# Side-chain swaps in an antibody Fv against a bacterial thiamine-binding protein domain-containing protein

Target sequence: MLVLFSTFPVDKGESLSSEVARVIQLIDDSGLNYQTTAMGTLIEGEWDQVMALVKQCHMALRQSSRRVYTRLTIDDREGAKDQLTGKVASIETRLGKGIRK

Starting heavy (HC) and light (LC) chain variable domains, each numbered sequentially: VH: EVQLVESGAEVKKPGASVKVSCKASGYGGLVPRIHWVRQAPGQRLEWMGWIIILFGTTKYSQKFQDRVTITRDTSASTAYMELSSLRSEDTAIYYCARPGYHSDYVSGRLTREGFAYWGQGTLVTVSS VL: QSALTQPASVSGSPGQSITISCTGTSSDGEDYGSISWFQQHPGKAPKLMLYDDSKRPSGVSSRFSGSKSGNTASLTISGLQAEDEADYYCSSLDSGQRAVFGGGTKLTVL

Predicted starting complex, target first:
Amino acid sequence: MLVLFSTFPVDKGESLSSEVARVIQLIDDSGLNYQTTAMGTLIEGEWDQVMALVKQCHMALRQSSRRVYTRLTIDDREGAKDQLTGKVASIETRLGKGIRK
Amino acid sequence: EVQLVESGAEVKKPGASVKVSCKASGYGGLVPRIHWVRQAPGQRLEWMGWIIILFGTTKYSQKFQDRVTITRDTSASTAYMELSSLRSEDTAIYYCARPGYHSDYVSGRLTREGFAYWGQGTLVTVSS
Amino acid sequence: QSALTQPASVSGSPGQSITISCTGTSSDGEDYGSISWFQQHPGKAPKLMLYDDSKRPSGVSSRFSGSKSGNTASLTISGLQAEDEADYYCSSLDSGQRAVFGGGTKLTVL
């Protein structure tokens, strides 16, 4: 299952970047395949895993914010696997050297 | 702000089991991946395994896989390491540890640091 | 499974530079990945000094630097100070986040 996920607090103003970093850290800690994009984070995993991670990210922000906005787009295809551009994500996870940014 | 707090020291007899806890705090309810590392007196650090607290998924060192069980309580953000069939050579300090993260706010890139966060250590003494 | 080999001890005088080596071997020919370095004073948990071969975490003095060439990583401490006397460990994480630690190096400041 491939999911486009974004979540952010709507009452945090200038601290938004630190809250986004907390969310990405949690996604990285999950061990699920993911790739950050300009439109949010692509996450690949089984239904229960992805939904547990989404809930955890949302609830982590709700502990410090009264209002959290979350978007989730789900593409669930029978038998589909390795739908992320895994070489780019693998390079960023292992090394980070030589990758433009 | 990020803290890993372990349970207190333990004294055990050979053949018993010990269960050490590691509570993660400081992330507003984040549930991290926790590694277990031990150090016998005068010896090197030895990696024992890790758990992803959210899923309960584990990976064990080949050396310890037959005697170690790592579990968690997701609601408490706590990992547990249980070592069975204790021997005198299992006398050691048992640490929990996790990677840190560096956020480059200019590029927006998140980089995983090495083990930036360590618990205080739990001394387990195995003696007759 | 990889092994990391460090010298048992090194020594230096205040103000000197010293280098601690960490040489990796792989039983199946795999690269042993990026190297972290830890400082451990007696009775304390290890402290991360370097990661990703040469990067310093926030709050670590620029006197600590790292490099890697082939299968050998190096920790260099310049301007040696008495408080640098400690045990130093190298470590690597593989793609499955399995960790390997070196045997440790005792640094004595004379």

All structures and effects on binding described here are computed predictions, not measurements.

## HC leucine 30 to lysine and isoleucine 52 to glutamate

The predicted consequence of these swaps is greatly weakened binding. In the starting design, which is the current lead, HC Leu30 rests on target Leu26 and HC Ile52 on target Ser30. The variant has no reliable pose, perhaps because burying charges at these sites costs too much hydration.

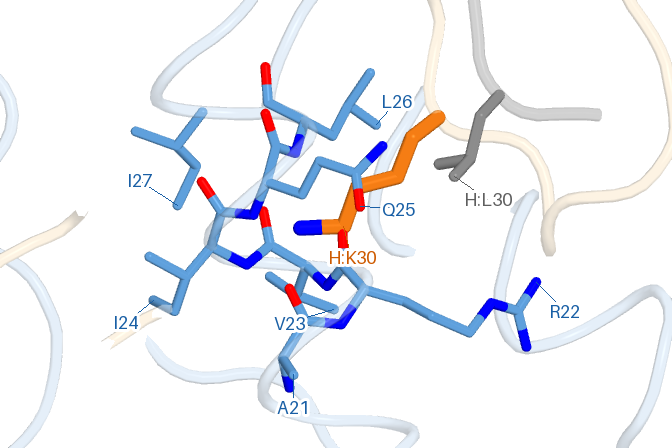
HC leucine 30 to lysine, overlaid on the earlier pose near target Gln25 and Leu26, with the old side chain gray, the new orange and the target blue. Throughout, dashed lines are the polar contacts of just the one model drawn; the discussion ignores those that don't recur across predictions.

## HC phenylalanine 55 to leucine and leucine 110 to phenylalanine

This variant is predicted to bind the target far worse. HC Phe55 lies against target Ser30, Leu32 and Gln49, and HC Leu110 against target Ile24 and Gln25. No dependable complex emerges despite the preserved hydrophobicity, suggesting that shape matters at one or both sites.

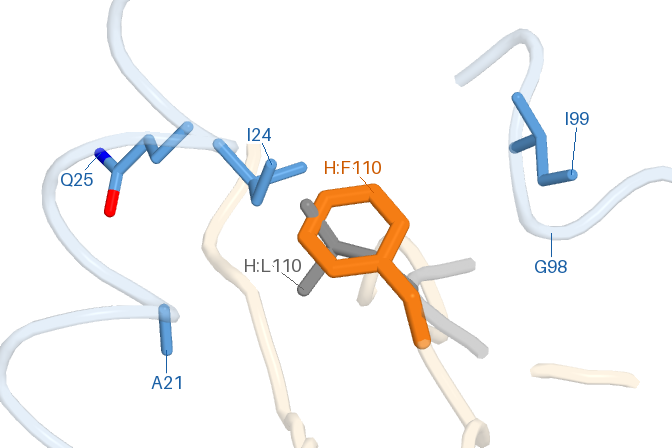
HC leucine 110 to phenylalanine, beside target Ala21, Ile24 and Gln25.

## HC proline 32 to leucine and leucine 54 to lysine

The modelled complex bearing these swaps is likely much looser than with the current lead. HC Pro32 only grazes target Asp29, whereas HC Leu54 nestles against target Ala52, Leu53 and Gln56. The variant's placement is uncertain. Lysine plausibly suits that largely nonpolar patch poorly, though the larger HC Leu32 could also interfere.

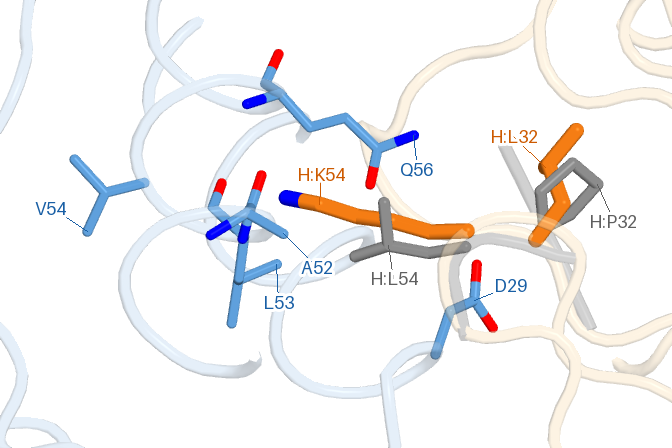
HC leucine 54 to lysine and proline 32 to leucine, overlaid on the earlier pose near target Asp29, Ala52, Leu53 and Gln56.

## HC isoleucine 52 to proline and arginine 98 to alanine

This variant is a much weaker predicted binder than the current lead. Alanine cannot make the salt bridge between HC Arg98 and target Asp29, and proline may distort the backbone where HC Ile52 meets target Ser30. Either could explain why no convincing pose appears.

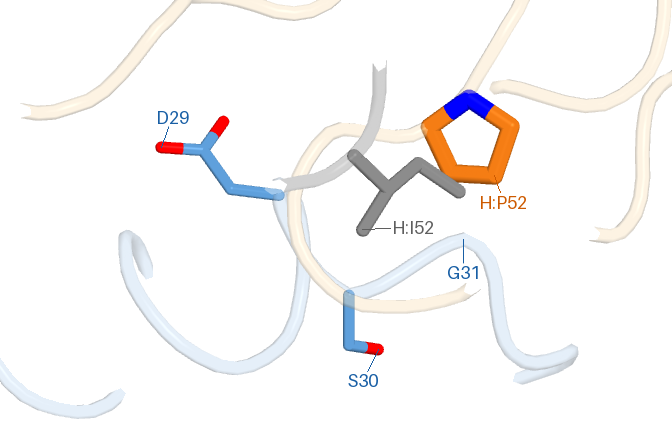
HC isoleucine 52 to proline, beside target Asp29, Ser30 and Gly31.

## HC phenylalanine 55 to asparagine and arginine 98 to tyrosine

These swaps make predicted binding far weaker. A small amide replaces the ring against target Ser30, Leu32 and Gln49, and the charge paired with target Asp29 disappears. With no trustworthy pose, the two costs cannot be separated.

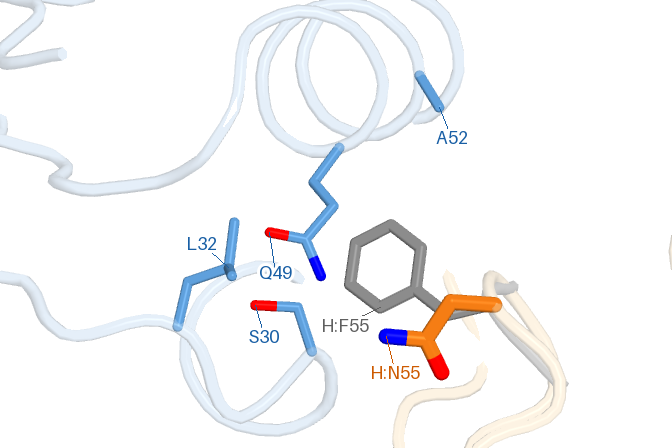
HC phenylalanine 55 to asparagine, overlaid on the earlier pose near target Ser30, Leu32 and Gln49.

## HC tyrosine 27 to leucine and glycine 29 to valine

The expected consequence of this pair is roughly preserved binding. Originally HC Tyr27 brushes target Arg22, and HC Gly29 brushes target Gln63. In a shifted pose, HC Leu27 skims target Gln63, while HC Val29 meets target Ala60 and Gln63 and makes a backbone hydrogen bond with target Gln56. The added contacts bring no clear gain, so the current lead stays.

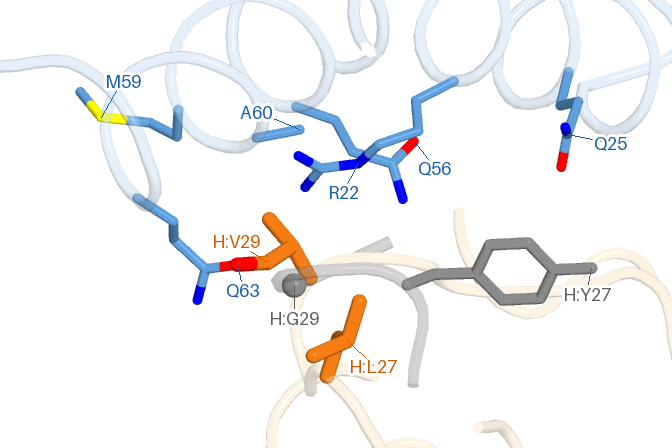
HC glycine 29 to valine and tyrosine 27 to leucine, near target Arg22, Gln56, Ala60 and Gln63.

## HC valine 31 to isoleucine and phenylalanine 55 to isoleucine

The double isoleucine variant is predicted to bind much worse. HC Val31 lightly touches target Leu26 and Gln56, while HC Phe55 covers target Ser30, Leu32 and Gln49. The variant finds no credible pose; added bulk at the first site or lost ring surface at the second may be responsible.

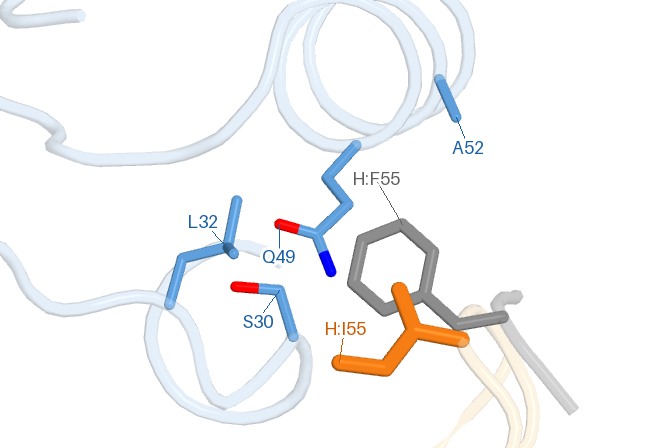
HC phenylalanine 55 to isoleucine, beside target Ser30, Leu32 and Gln49.

## HC glycine 28 to alanine and isoleucine 52 to lysine

The modelled complex with this pair is likely far looser than with the current lead. HC Gly28 scarcely reaches target Gln63, and HC Ile52 sits on target Ser30. The variant cannot be placed reliably. Glutamate, proline and lysine at HC 52 all accompany large losses, hinting that isoleucine's branched hydrocarbon fits best, although each comes with another swap.

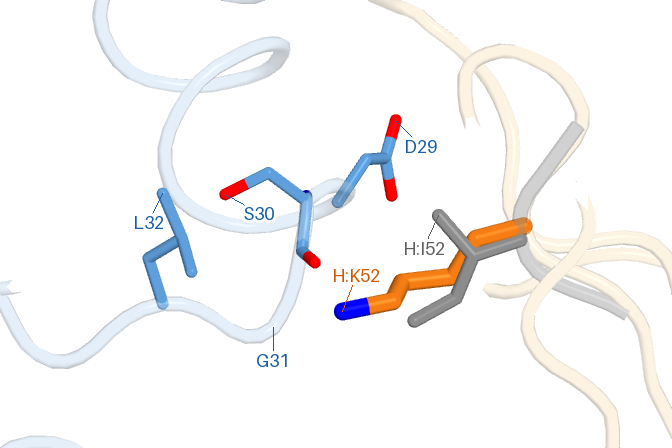
HC isoleucine 52 to lysine, overlaid on the earlier pose near target Asp29, Ser30 and Leu32.

## HC glycine 29 to alanine and phenylalanine 115 to leucine

This variant is a stronger predicted binder and becomes the current lead. The pose shifts, and HC Ala29 lacks even glycine's faint contact with target Gln63. HC 115 makes no lasting target contact with either side chain. Contacts do not explain the gain; an effect on loop shape is possible.

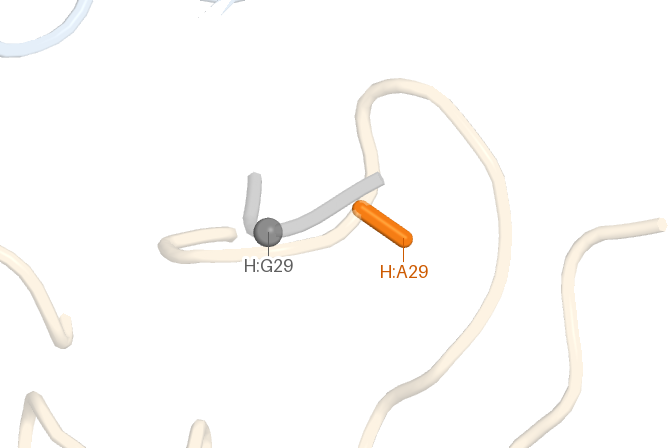
HC glycine 29 to alanine, with the old binder overlaid on the new pose and no target residue close enough to draw.

## HC proline 32 to alanine and tyrosine 105 to serine

These swaps make predicted binding stronger, and both are carried forward. HC 32 still only grazes target Asp29, and HC 105 has no persistent target contact before or after.

The pose moves, however. HC Tyr27 and HC Arg33 gain hydrogen bonds to the backbone of target Arg22 and Asp29, respectively, and HC Leu30 settles on target Gln56. HC Tyr101 releases target Asp28, and HC Arg109 loses its packing on target Glu92. The smaller side chains may allow a better overall seating.

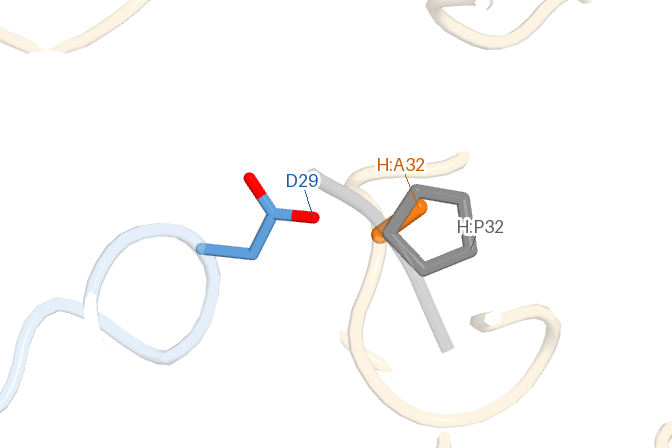
HC proline 32 to alanine, beside target Asp29.

## HC proline 99 to leucine and LC aspartate 31 to arginine

The predicted consequence is strengthened binding, and this variant takes over as the current lead. HC Leu99 lightly touches target Asp28 and Asp29, where proline has no stable contact. LC 31 engages the target with neither side chain.

Elsewhere, HC Tyr27 gains packing on target Ala60, HC Ile52 returns to target Ser30, and HC Tyr101 recovers its hydrogen bond to target Asp28. HC Arg33 and Arg112 lose their bonds to target Asp29, and HC Leu110 leaves target Arg22. The benefit may be indirect and cannot be assigned to either swap.

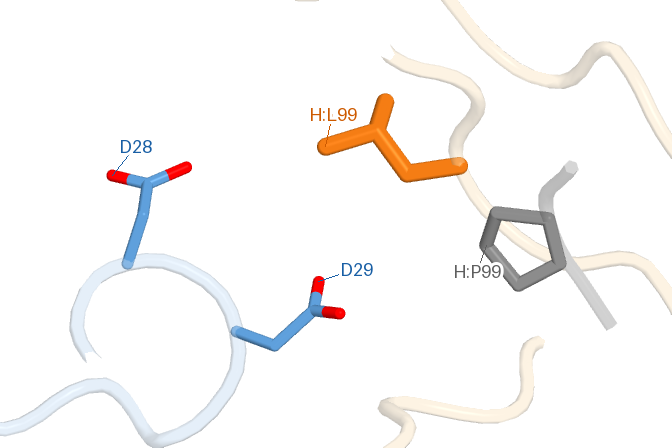
HC proline 99 to leucine, beside target Asp28 and Asp29.

## HC tyrosine 27 to threonine and phenylalanine 55 to leucine

This variant is expected to bind the target far worse. HC Tyr27 now spans target Arg22, Gln25, Leu26 and Ala60 and hydrogen-bonds to the target Arg22 backbone, a reach threonine probably cannot match. The ring against target Ser30, Leu32 and Gln49 also goes, and no reliable pose remains.

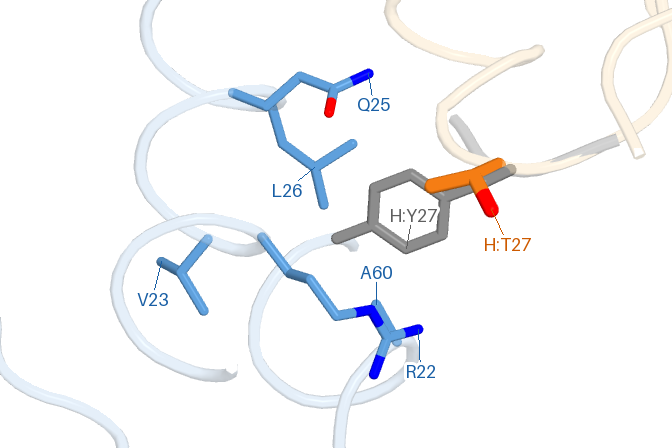
HC tyrosine 27 to threonine, overlaid on the earlier pose near target Arg22, Gln25, Leu26 and Ala60.

## HC valine 31 to histidine and valine 106 to histidine

The modelled complex bearing both histidines is likely much looser than with the current lead. HC Val31 fits against target Leu26, Asp29, Ser30 and Gln56; histidine keeps only Leu26 and Gln56. HC 106 loses its slight touch on target Ser17. HC Tyr27 also leaves target Ala60 and HC Leu30 leaves target Gln56, suggesting that the bulkier ring at HC 31 disturbs its neighbors.

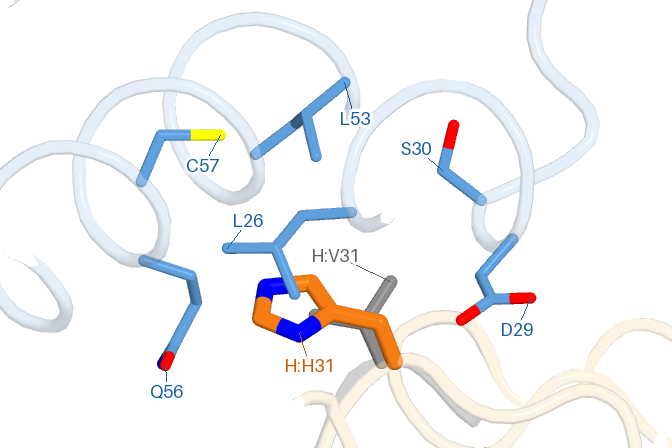
HC valine 31 to histidine, among target Leu26, Asp29, Ser30 and Gln56.

## HC glutamate 113 to methionine and leucine 115 to phenylalanine

This variant is about equal in predicted binding to the current lead, which is retained. Neither position holds a target contact before or after. Restoring HC Phe115 costs nothing evident here, so leucine may not be essential to the earlier gain.

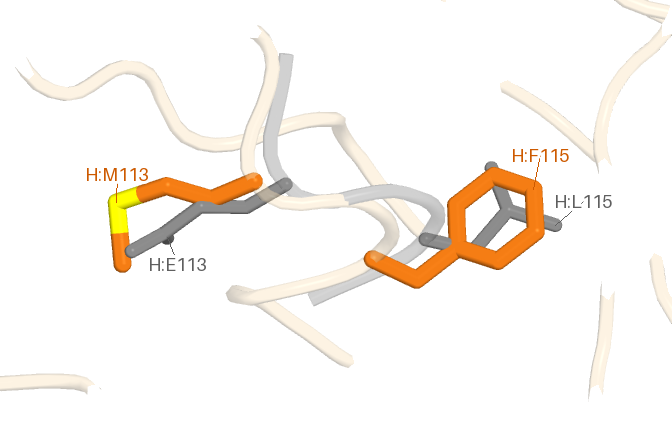
HC glutamate 113 to methionine and leucine 115 to phenylalanine, with no target residue close enough to draw.

## HC valine 31 to leucine and phenylalanine 55 to methionine

These swaps make predicted binding much weaker, leaving no dependable pose. Leucine may crowd valine's site among target Leu26, Asp29, Ser30 and Gln56. Flexible methionine may be a poor substitute for a flat ring against target Ser30, Leu32 and Gln49.

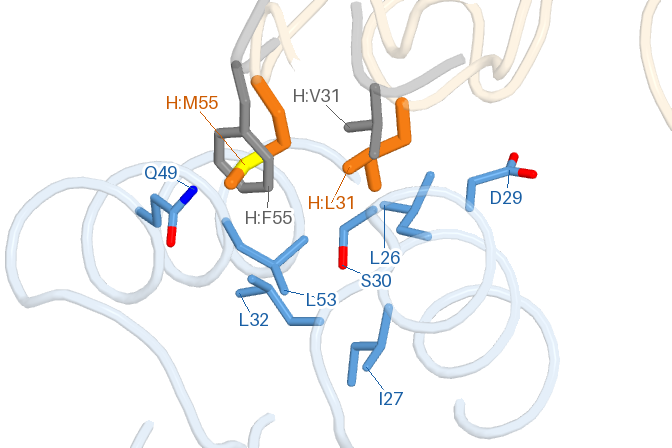
HC valine 31 to leucine and phenylalanine 55 to methionine, overlaid on the earlier pose near target Leu26, Ser30, Leu32 and Gln49.

## HC tyrosine 27 to isoleucine and arginine 33 to alanine

The computed consequence is sharply weakened binding, with no convincing pose. Isoleucine lacks the ring and hydroxyl with which HC Tyr27 engages target Arg22, Gln25, Leu26 and Ala60. HC Arg33 only skims target Asp28, Asp29 and Gly31, but its charge may still help. The earlier tolerance of HC Leu27 may reflect how little tyrosine contributes in the starting pose.

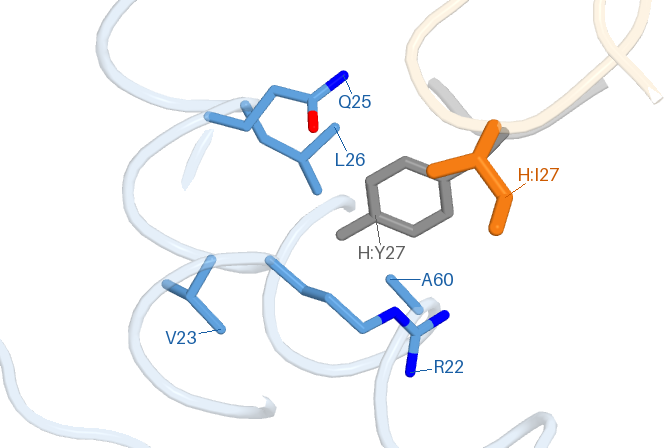
HC tyrosine 27 to isoleucine, overlaid on the earlier pose near target Arg22, Gln25, Leu26 and Ala60.

## HC leucine 99 to tyrosine and valine 106 to serine

This variant is predicted to bind far worse. The light contacts of HC Leu99 with target Asp28 and Asp29, and of HC Val106 with target Ser17, vanish. HC Arg112 regains a salt bridge to target Asp29, but HC Tyr27 loses target Gln25 and Ala60, and HC Val31 loses target Ser30. The added ion pair apparently cannot offset the poorer packing.

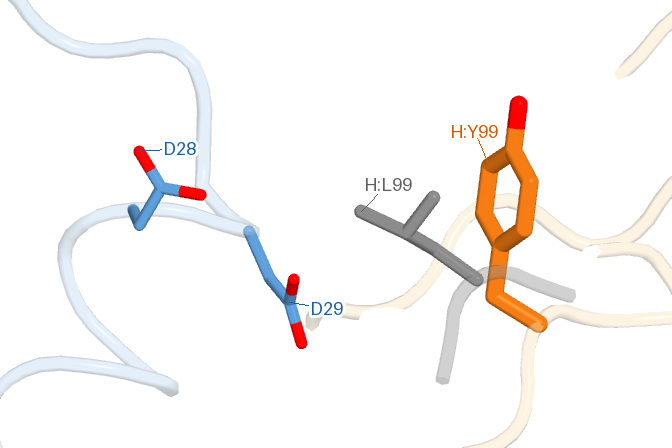
HC leucine 99 to tyrosine, near target Asp28 and Asp29.

## HC leucine 54 to isoleucine and tyrosine 101 to phenylalanine

The modelled complex with these swaps is likely far looser than with the current lead. In a shifted pose, HC Ile54 keeps target Ala52 but loses Leu53 and Gln56. HC Tyr101 packs against target Gln25, Asp28 and Asp29 and hydrogen-bonds to both aspartates, whereas phenylalanine holds no steady contact. The missing hydroxyl, the altered branching or both may unseat the binder.

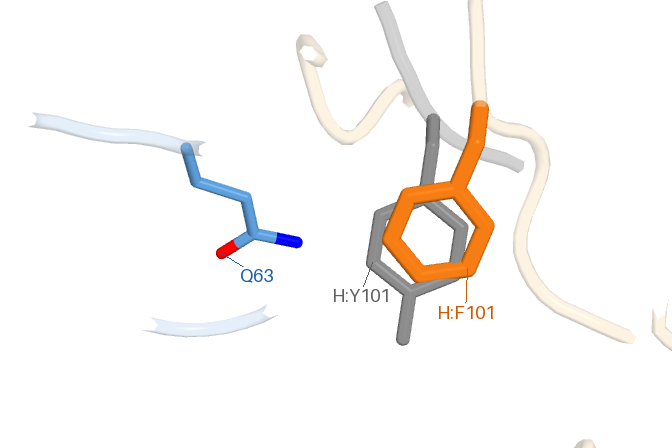
HC tyrosine 101 to phenylalanine, with the old binder overlaid on the new pose and target Gln63 drawn.

## What the target wants from a binder

The best design carries HC Ala29, Ala32, Leu99, Ser105 and Leu115, with LC Arg31. Its interface is confidently modelled, and it is predicted to bind far better than the start.

Final sequence: VH: EVQLVESGAEVKKPGASVKVSCKASGYGALVARIHWVRQAPGQRLEWMGWIIILFGTTKYSQKFQDRVTITRDTSASTAYMELSSLRSEDTAIYYCARLGYHSDSVSGRLTREGLAYWGQGTLVTVSS VL: QSALTQPASVSGSPGQSITISCTGTSSDGERYGSISWFQQHPGKAPKLMLYDDSKRPSGVSSRFSGSKSGNTASLTISGLQAEDEADYYCSSLDSGQRAVFGGGTKLTVL

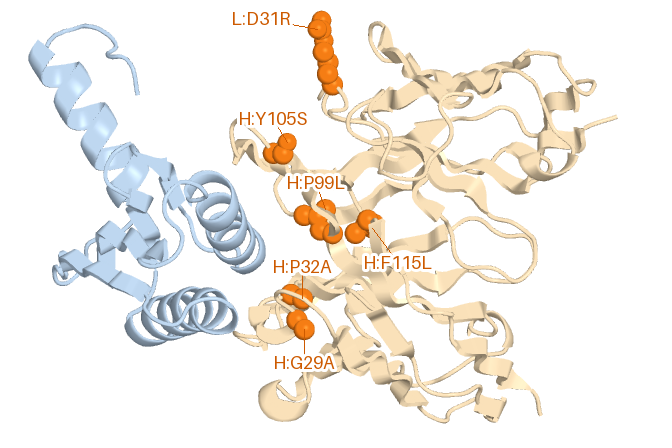
The final complex, with the target pale blue, the binder pale orange and side chains that differ from the start as orange spheres.

The predictions favor a heavy-chain grip on the target's largely helical face. Its acidic pair suits positive charges and a hydroxyl donor: HC Arg112 pairs with target Asp28, HC Arg98 with target Asp29, and HC Tyr101 bonds to both.

Around these, the predictions favor closely fitted rings and hydrocarbons: HC Tyr27 across target Arg22, Gln25, Leu26 and Ala60, compact HC Val31 between target Leu26 and Ser30, and HC Phe55 against target Leu32 and Gln49. HC Ile52 covers target Ser30, HC Leu54 target Ala52 and Leu53, HC Leu30 target Gln56, and HC Leu110 target Ile24 and Gln25.

The swaps to avoid appear to be charges at HC 30, 52 or 54, extra bulk at HC 31, and loss of HC Phe55, Arg98, Tyr101 or a well-seated Tyr27. Because every variant pairs two swaps, these assignments remain inferences. The predicted gains all come from positions with little or no target contact, where a swap may help the existing anchors seat better.